Study notes: what a nanobody needs to hold the toxin CcdB

The target is CcdB, here from Burkholderiales, a bacterial toxin best known for poisoning DNA gyrase. The binder is a nanobody, a single antibody domain, and each chain is numbered sequentially from its first residue. Structures and outcomes alike are computed here; no assay has tested whether any of these designs binds.

Target sequence, CcdB: MAQFDVYTNPMADQRARIPYWLDLQSDHIAQLGSRVIIPLRTLSSMGPRIDGLQPLVTVGQQELCADVPSVASFPARLLKTPHSSIATQRHDLIAALDYLLSGF

Starting nanobody: EVQLQASGGGFVQPGGSLRLSCAASGSDFSELNMGWFRQAPGKEREFVSAITSDSSGTSYYADSVKGRFTISRDNSKNTVYLQMNSLRAEDTATYYCAPWFFLFGGYGFQYWGQGTQVTVSS

Predicted complex (target, then binder):
């Protein structure tokens, strides 16, 4: 598992609205037994997005909202094999985290 | 990886009782919210009951089983139980246990193991 790995949402009954989770935890911090995750939401399941806090990302050919304000902790041992990675899209995701934490 | 084994199923007449057990292998069982779900042939899996990991052990039940089923846990044995009373034919299903999570504005669970068959018929 690595930062920006994308997991199929293990909660099957949420997958229509939240098809994936995104791992945001630094590869340098692996000792906690948990990972920091955010939901990747379908645009149809959301109200208006907040620019800069909820960037758009692409997984395969699907455009999704990276809902950074909905950050959560999840046990690392319950995350299975990643579906994919969006490390190439890291810039907007890191910017959204910085904005969330610092206000600018 | 956490492995979960459900057991205690069987054949029972309507109105009867069964107690299911779900034993976990691995560490950190006491930190997991646990739940039971069931699936009858040709039907979707459905939520039955859940119990939280906190010290109060809050329990949740599907409307169809409230008042008849009781969930409990014994962290010293890494086991969650489902006491099923007043069983009905519609309770016939394979019963599974799984970690149960509240995340991102909703509840859900991850399926982890083999189930145990409960058959209620006269």
């Amino acid at each position: 598992m690595a930062q920006f790995d994308v997991y199929t949402n293990p909660m099957a009954d949420q997958r229509a609205r939240i098809p994936y989770w995104l791992d945001l935890q630094s590869d340098h911090i692996a000792q906690l037994g948990s990972r920091v995750i955010i939901p990747l939401r379908t645009l149809s399941s959301m109200g208006p997005r907040i620019d800069g806090l909820q960037p758009l990302v692409t997984v395969g050919q699907q455009e999704l909202c990276a809902d950074v304000p909905s950050v959560a902790s999840f046990p690392a041992r319950l995350l299975k094999t990643p579906h994919s990675s969006i490390a190439t899209q890291r810039h907007d995701l890191i910017a959204a985290l910085d904005y969330l934490l610092s206000g600018f | 990886e956490v492995q979960l084994q459900a057991s205690g199923g069987g054949f029972v007449q309507p109105g009867g009782s069964l107690r299911l057990s779900c034993a976990a292998s691995g560490s950190d069982f006491s930190e997991l919210n646990m739940g039971w779900f069931r699936q009858a042939p040709g039907k979707e899996r459905e939520f039955v009951s859940a119990i939280t990991s906190d010290s109060s052990g809050t329990s949740y039940y599907a409307d169809s089983v409230k008042g008849r089923f009781t969930i409990s846990r014994d962290n010293s044995k890494n086991t969650v139980y489902l006491q099923m009373n007043s069983l009905r034919a519609e309770d016939t299903a394979t019963y599974y246990c799984a970690p149960w999570f509240f995340l991102f504005g909703g509840y859900g669970f991850q399926y982890w193991g083999q189930g145990t068959q409960v058959t209620v018929s006269s």

The target's site mixes greasy and charged surface. Met11, Trp21, Ile37, Ile38, Ala72, Phe74 and Leu78 offer hydrophobic contact, while Asp13, Arg15, Arg17, Arg77 and Lys80 bring charge and Gln14 brings polarity. In the starting model, the nanobody's CDR3 loop covers most of the greasy part: its Phe101, Leu103 and Phe104 reach into it, and its Gln110 rests on the target's Pro10. Its CDR1 loop and Val2 lie near the target's Arg77, where Asp28 forms a salt bridge. This start is the first current lead.

What happens with G108D, in CDR3? Gly108 only grazes the target's Met11.

Prediction: binding is reduced, and the current lead stays. The model does not settle on a reliable placement for Asp108, so its contacts cannot be read. A likely reason is that Asp adds a bulkier side chain where glycine has almost none.

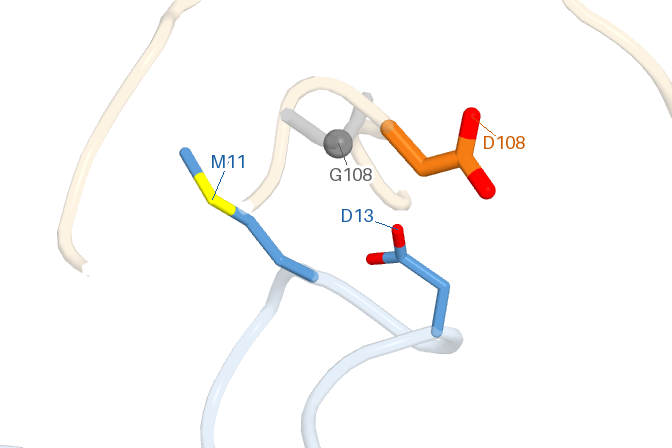
G108D in close-up, with the old side chain in gray, the new one in orange and the target's Met11 and Asp13 in blue. These views use one predicted model apiece and draw its polar contacts as dashes; the text counts only contacts that most of the models share.

What does L103F do, also in CDR3? Leu103 nestles against the target's Met11, Trp21 and Phe74, and its backbone hydrogen-bonds to Gln14.

Prediction: computed binding goes down sharply, so Leu103 is kept. No dependable pose emerges for Phe103. Both side chains are greasy, so the larger size of Phe is the likelier problem.

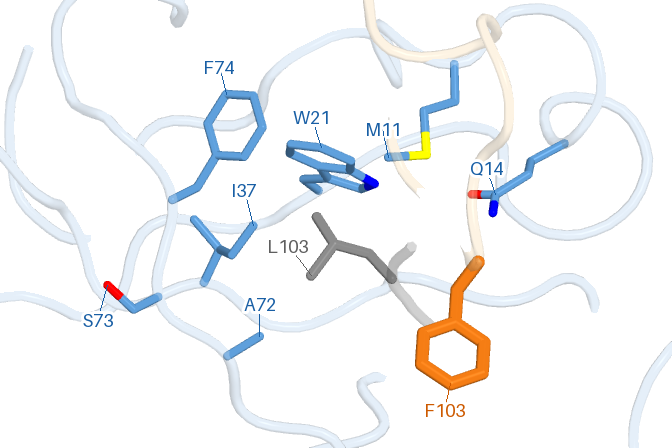
L103F, laid onto the earlier design's pose, near the target's Met11, Gln14, Trp21 and Phe74.

Does F102Y matter? Phe102 lies in CDR3 between two contact residues, yet has no steady contact with the target itself.

Prediction: binding is essentially unchanged, and the current lead stays as it was. Tyr102 has no steady contact either, which probably explains why an added hydroxyl makes so little difference.

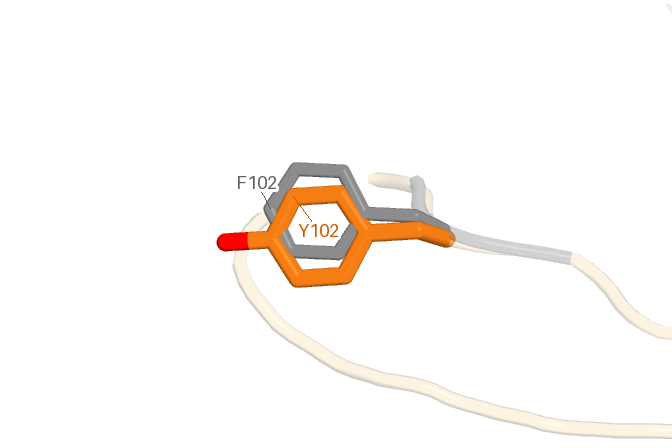
F102Y in close-up, with no target residue near enough to be drawn.

What if S27G, L32R and F101P arrive together? In CDR1, Ser27 just brushes the target's Arg77 and Leu32 lies against it; in CDR3, Phe101 covers Met11, Phe74 and Leu78.

Prediction: binding is strongly reduced, and none of the three mutations is carried forward. None of the new residues has a trustworthy placement. Losing an aromatic side chain at 101 and bringing a positive charge near Arg77 could both hurt, but this variant cannot separate them.

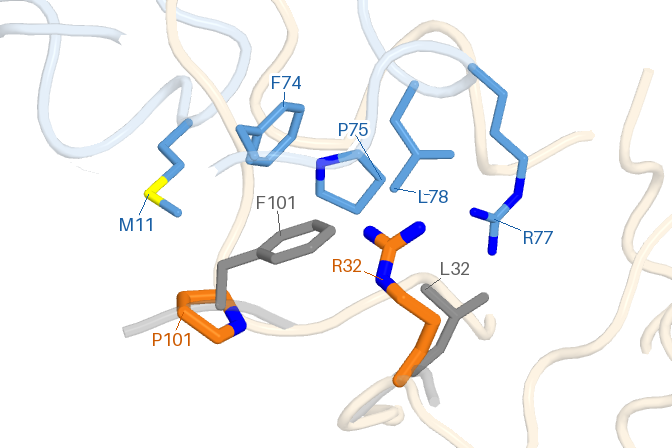
F101P and L32R, laid onto the earlier design's pose, near the target's Met11, Phe74, Pro75, Arg77 and Leu78.

How does G106P fare? Gly106, in CDR3, makes only a passing contact with the target's Gln14.

Prediction: computed binding falls a long way, and Gly106 remains. The pose of Pro106 is unreliable. Proline is far more rigid than glycine, so the loop probably cannot keep the shape it had.

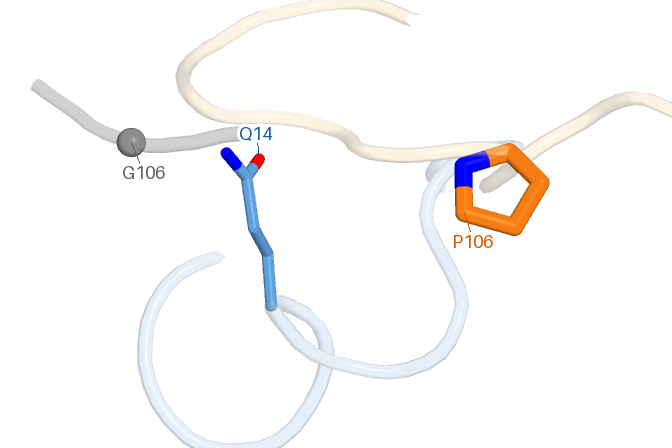
G106P, laid onto the earlier design's pose, with the target's Gln14.

Can F104Y be tolerated? Phe104 is the CDR3 residue with the widest reach, touching the target's Trp21, Ile37, Ile38, Pro39, Ser70 and Ala72.

Prediction: no; binding is greatly reduced and the current lead holds. Tyr104 finds no reliable position. The only chemical difference is a hydroxyl, so the likely cost is placing a polar group in largely greasy surroundings.

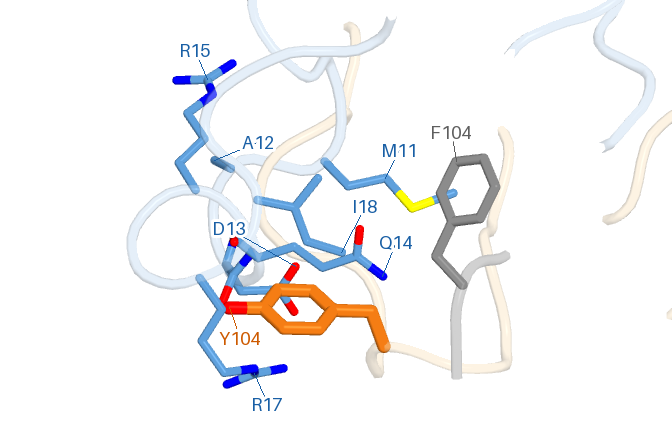
F104Y, laid onto the earlier design's pose, with target residues including Met11, Asp13, Gln14 and Arg17.

What follows from S27A, F104W and F109I in one variant? Ser27 of CDR1 brushes the target's Arg77, Phe104 of CDR3 fills the greasy patch just described, and Phe109, also in CDR3, skims Pro10.

Prediction: binding is reduced, and all three mutations are dropped. No new contact can be read with confidence. Trp is larger than Phe and may not fit at 104, but the blame cannot be assigned within the group.

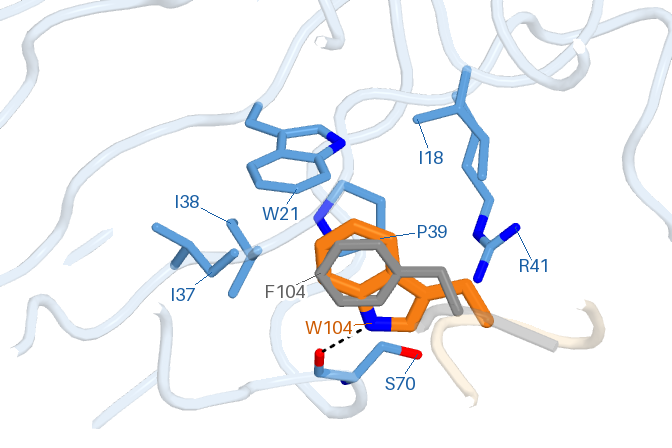
F104W in close-up, near the target's Trp21, Ile37, Ile38, Pro39 and Ser70.

Does Y107K help or hurt? Tyr107, in CDR3, lightly touches the target's Asp13 and Gln14.

Prediction: computed binding goes down, and Tyr107 stays. A positive Lys near the negative Asp13 might sound attractive, but no reliable pose shows the two meeting. The contacts do not explain the loss.

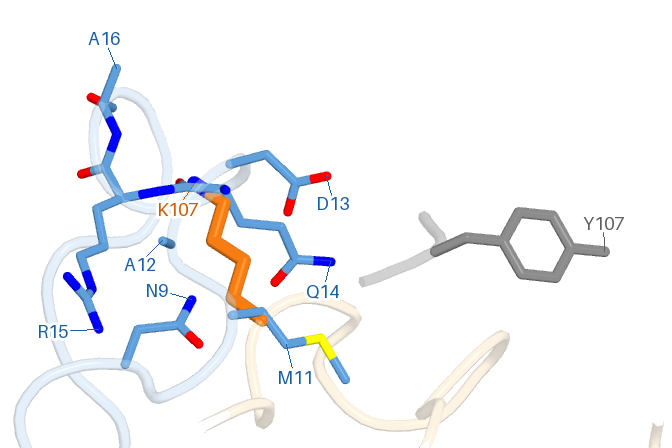
Y107K, laid onto the earlier design's pose, near the target's Met11, Asp13, Gln14 and Arg15.

What does L32W change in CDR1? Leu32 lies against the target's Arg77.

Prediction: binding is about the same, and the current lead is not replaced. Trp32 now rests on Leu78 rather than Arg77, and the binder's Val2 also reaches Leu78. One contact seems to be traded for others, with no clear net gain.

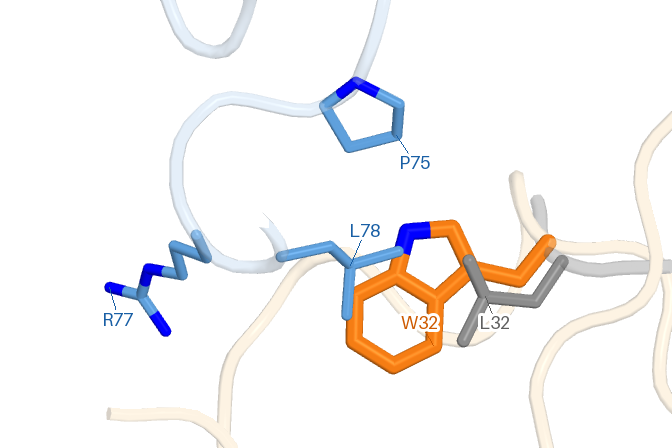
L32W in close-up, with the target's Pro75, Arg77 and Leu78.

And S27I, at the CDR1 position next to Gly26? Ser27 only brushes the target's Arg77.

Prediction: binding is improved, and this variant becomes the current lead. Ile27 lies against Leu78, and the backbone of the binder's Gly26 gains a hydrogen bond to Arg77. Swapping a small polar side chain for a greasy one beside Leu78 is the probable source of the gain.

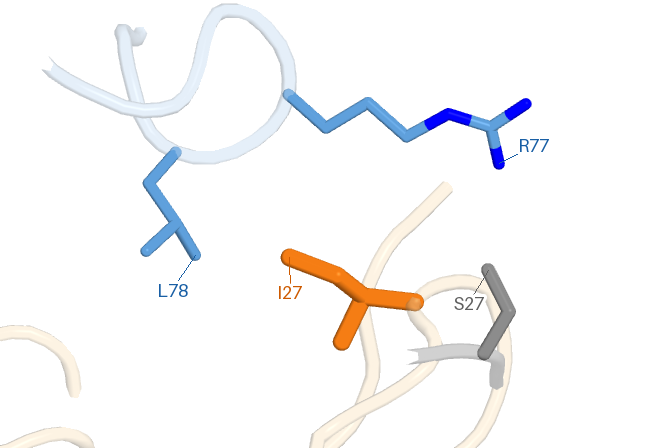
S27I in close-up, with the target's Arg77 and Leu78.

What does G106S do on the new lead? Gly106 has only light contact with the target's Met11 and Gln14.

Prediction: computed binding goes up, and Ser106 is carried forward. Its backbone hydrogen-bonds to Gln14, and its side chain hydrogen-bonds to Gln14 and Arg17. Elsewhere, the binder's Gln110 gains a hydrogen bond to the backbone of Leu78, while Pro99 and Phe109 lose some greasy contacts. A small polar side chain probably suits these polar neighbors.

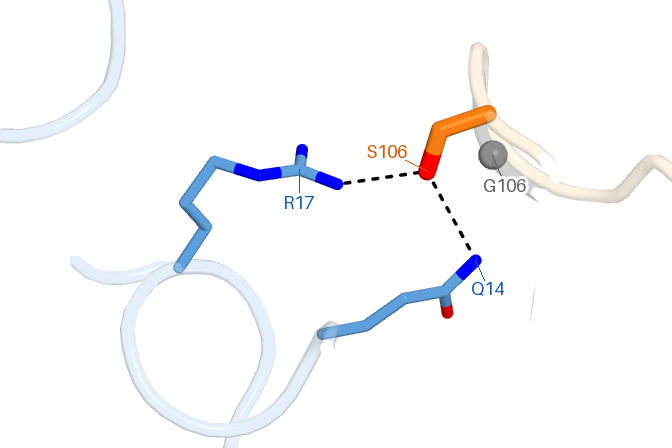
G106S in close-up, with the target's Gln14 and Arg17.

What about F102K, Y107W and Y111D together, all in CDR3? Phe102 and Tyr111 have no steady contact with the target, and Tyr107 only skims Gln14.

Prediction: binding is improved, and all three mutations join the current lead. Asp111 forms a salt bridge with Arg15 and pairs backbone to backbone with Pro10. Lys102 still touches nothing steadily, Trp107 merely grazes Met11, and Ser106 gives up its hydrogen bond to Arg17. The opposite charges of Asp111 and Arg15 offer a plausible reason, though the variant does not isolate that mutation.

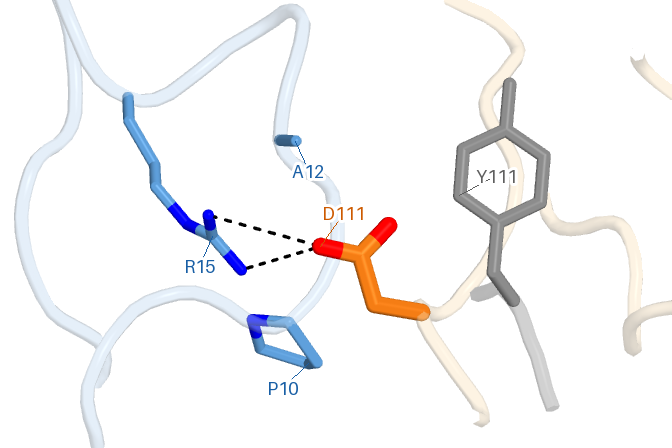
Y111D in close-up, with the target's Pro10, Ala12 and Arg15.

How does Q110L compare? Gln110, near the end of CDR3, rests on the target's Pro10 and its side chain hydrogen-bonds to the backbone of Leu78.

Prediction: computed binding rises again, and Leu110 enters the lead. It gives up that hydrogen bond but covers Pro10, Phe74 and Leu78. With greasy neighbors on the target, a greasy side chain is likely the better match.

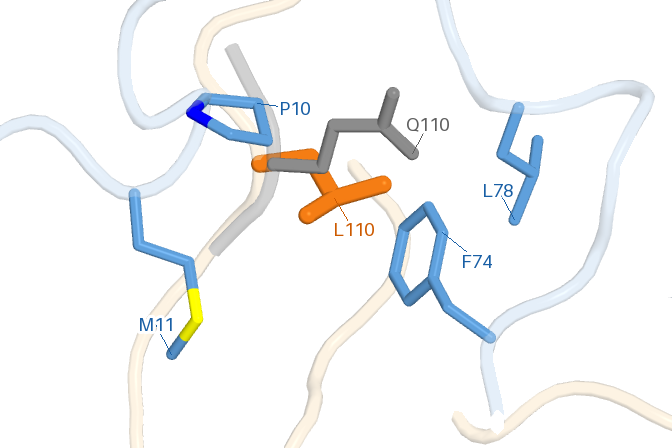
Q110L in close-up, with the target's Pro10, Met11, Phe74 and Leu78.

Would G108L add useful contact? Gly108 still does no more than graze the target's Met11.

Prediction: binding is far weaker, and the current lead stays. Leu108 does gain contact with Met11, Trp21 and Phe74, yet Phe101 and Leu103 both lose Met11, and the backbone of Leu103 loses its hydrogen bond to Gln14. The new side chain probably crowds residues already serving this patch.

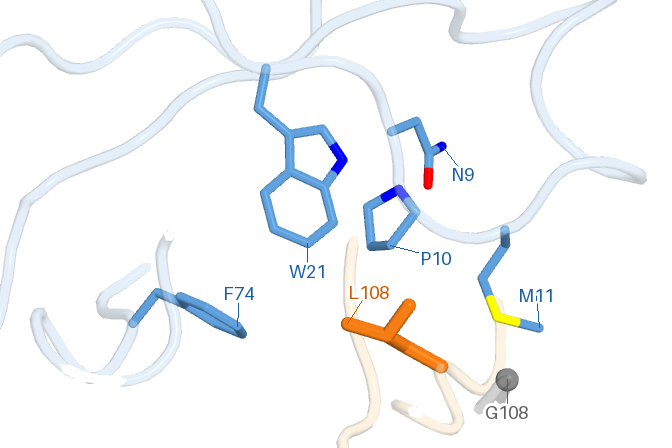
G108L in close-up, with the target's Pro10, Met11, Trp21 and Phe74.

What if I27L, L32F and D111N are combined? Ile27 lies on the target's Leu78, which Leu32 only grazes. Asp111 holds its salt bridge to Arg15, pairs with the backbone of Pro10 and touches Ala12.

Prediction: binding is reduced, and none of these mutations is kept. Phe32 gains contact with Pro75 and Leu78, but Leu27 only skims its neighbors. Asn111 turns to Leu78, losing its ties to Pro10, Ala12 and Arg15, and the binder's Trp112 loses Leu78 and Lys80. Neutral Asn cannot replace the salt bridge, a likely part of the loss, though the mutations are not separated.

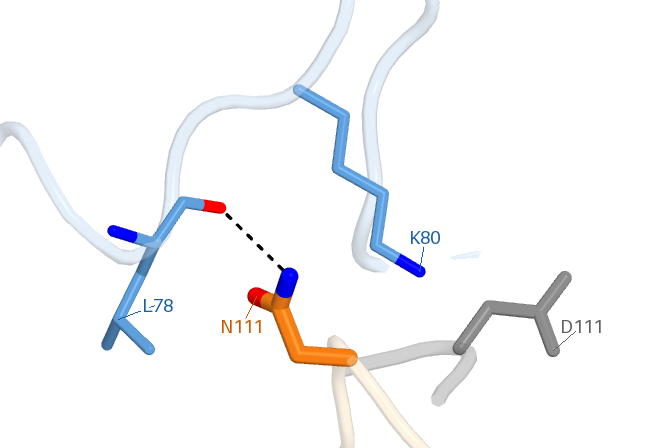
D111N, with the old binder laid onto the new pose, near the target's Leu78 and Lys80.

Last, what do F101K, L103M and L110P do together in CDR3? Phe101 covers the target's Met11, Phe74, Pro75 and Leu78; Leu103 touches Met11, Trp21 and Phe74, with its backbone bonded to Gln14; Leu110 covers Pro10, Phe74 and Leu78.

Prediction: computed binding drops severely, and the current lead stands. None of the three new residues has a dependable pose. A charged Lys among greasy target residues is a plausible problem, but its share cannot be isolated.

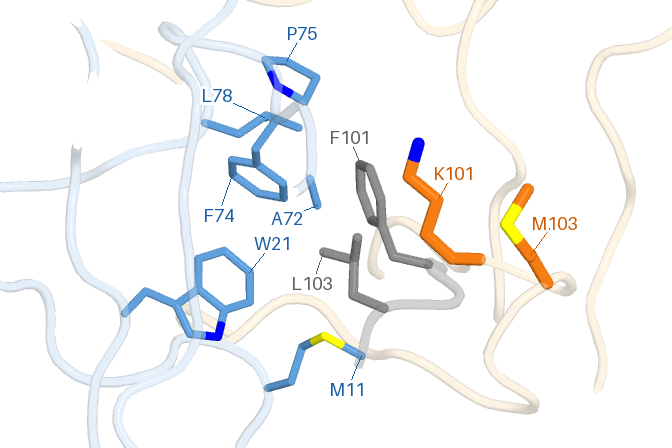
L103M and F101K, laid onto the earlier design's pose, near the target's Met11, Trp21, Phe74 and Leu78.

The best design overall is therefore the lead that took up Q110L. It carries S27I, F102K, G106S, Y107W, Q110L and Y111D, and its predicted binding is far better than the start's.

Final nanobody: EVQLQASGGGFVQPGGSLRLSCAASGIDFSELNMGWFRQAPGKEREFVSAITSDSSGTSYYADSVKGRFTISRDNSKNTVYLQMNSLRAEDTATYYCAPWFKLFGSWGFLDWGQGTQVTVSS

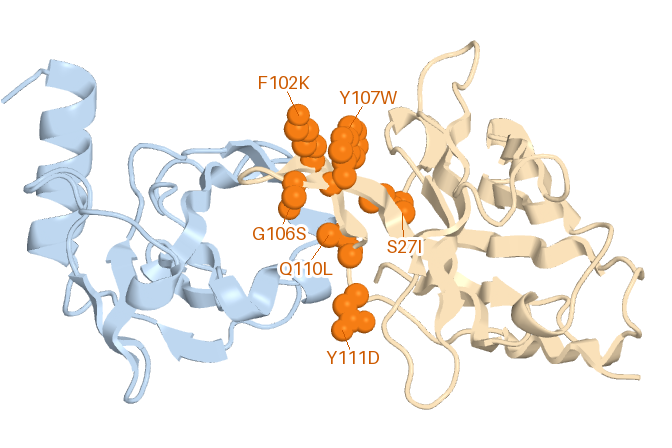
The whole final complex, with the target in pale blue, the binder in pale orange and the side chains that differ from the start as orange spheres.

What does this target want from a binder? The predictions favor a greasy CDR3 core: Phe101, Leu103 and Phe104 set against the target's Met11, Trp21, Ile37, Ile38, Phe74 and Leu78. Close relatives are not safe substitutes, since L103F and F104Y each fail badly alone; the evidence against changing Phe101 comes only from grouped mutations. Around that core, the predictions favor greasy side chains at 27 and 110, where Ile and Leu meet Leu78, and a small polar Ser at 106 beside Gln14. An acidic residue at 111 looks suited to Arg15, with some doubt because it was only ever changed alongside others.

As for what to avoid, the predictions disfavor proline at 106 and any added side chain at 108, where both Asp and Leu do worse than glycine. Lys at 107 also does worse, for no clear reason. Positions 32 and 102 look more forgiving, as L32W and F102Y each change little. The broader lesson is that a new contact helps only if it leaves the good ones in place.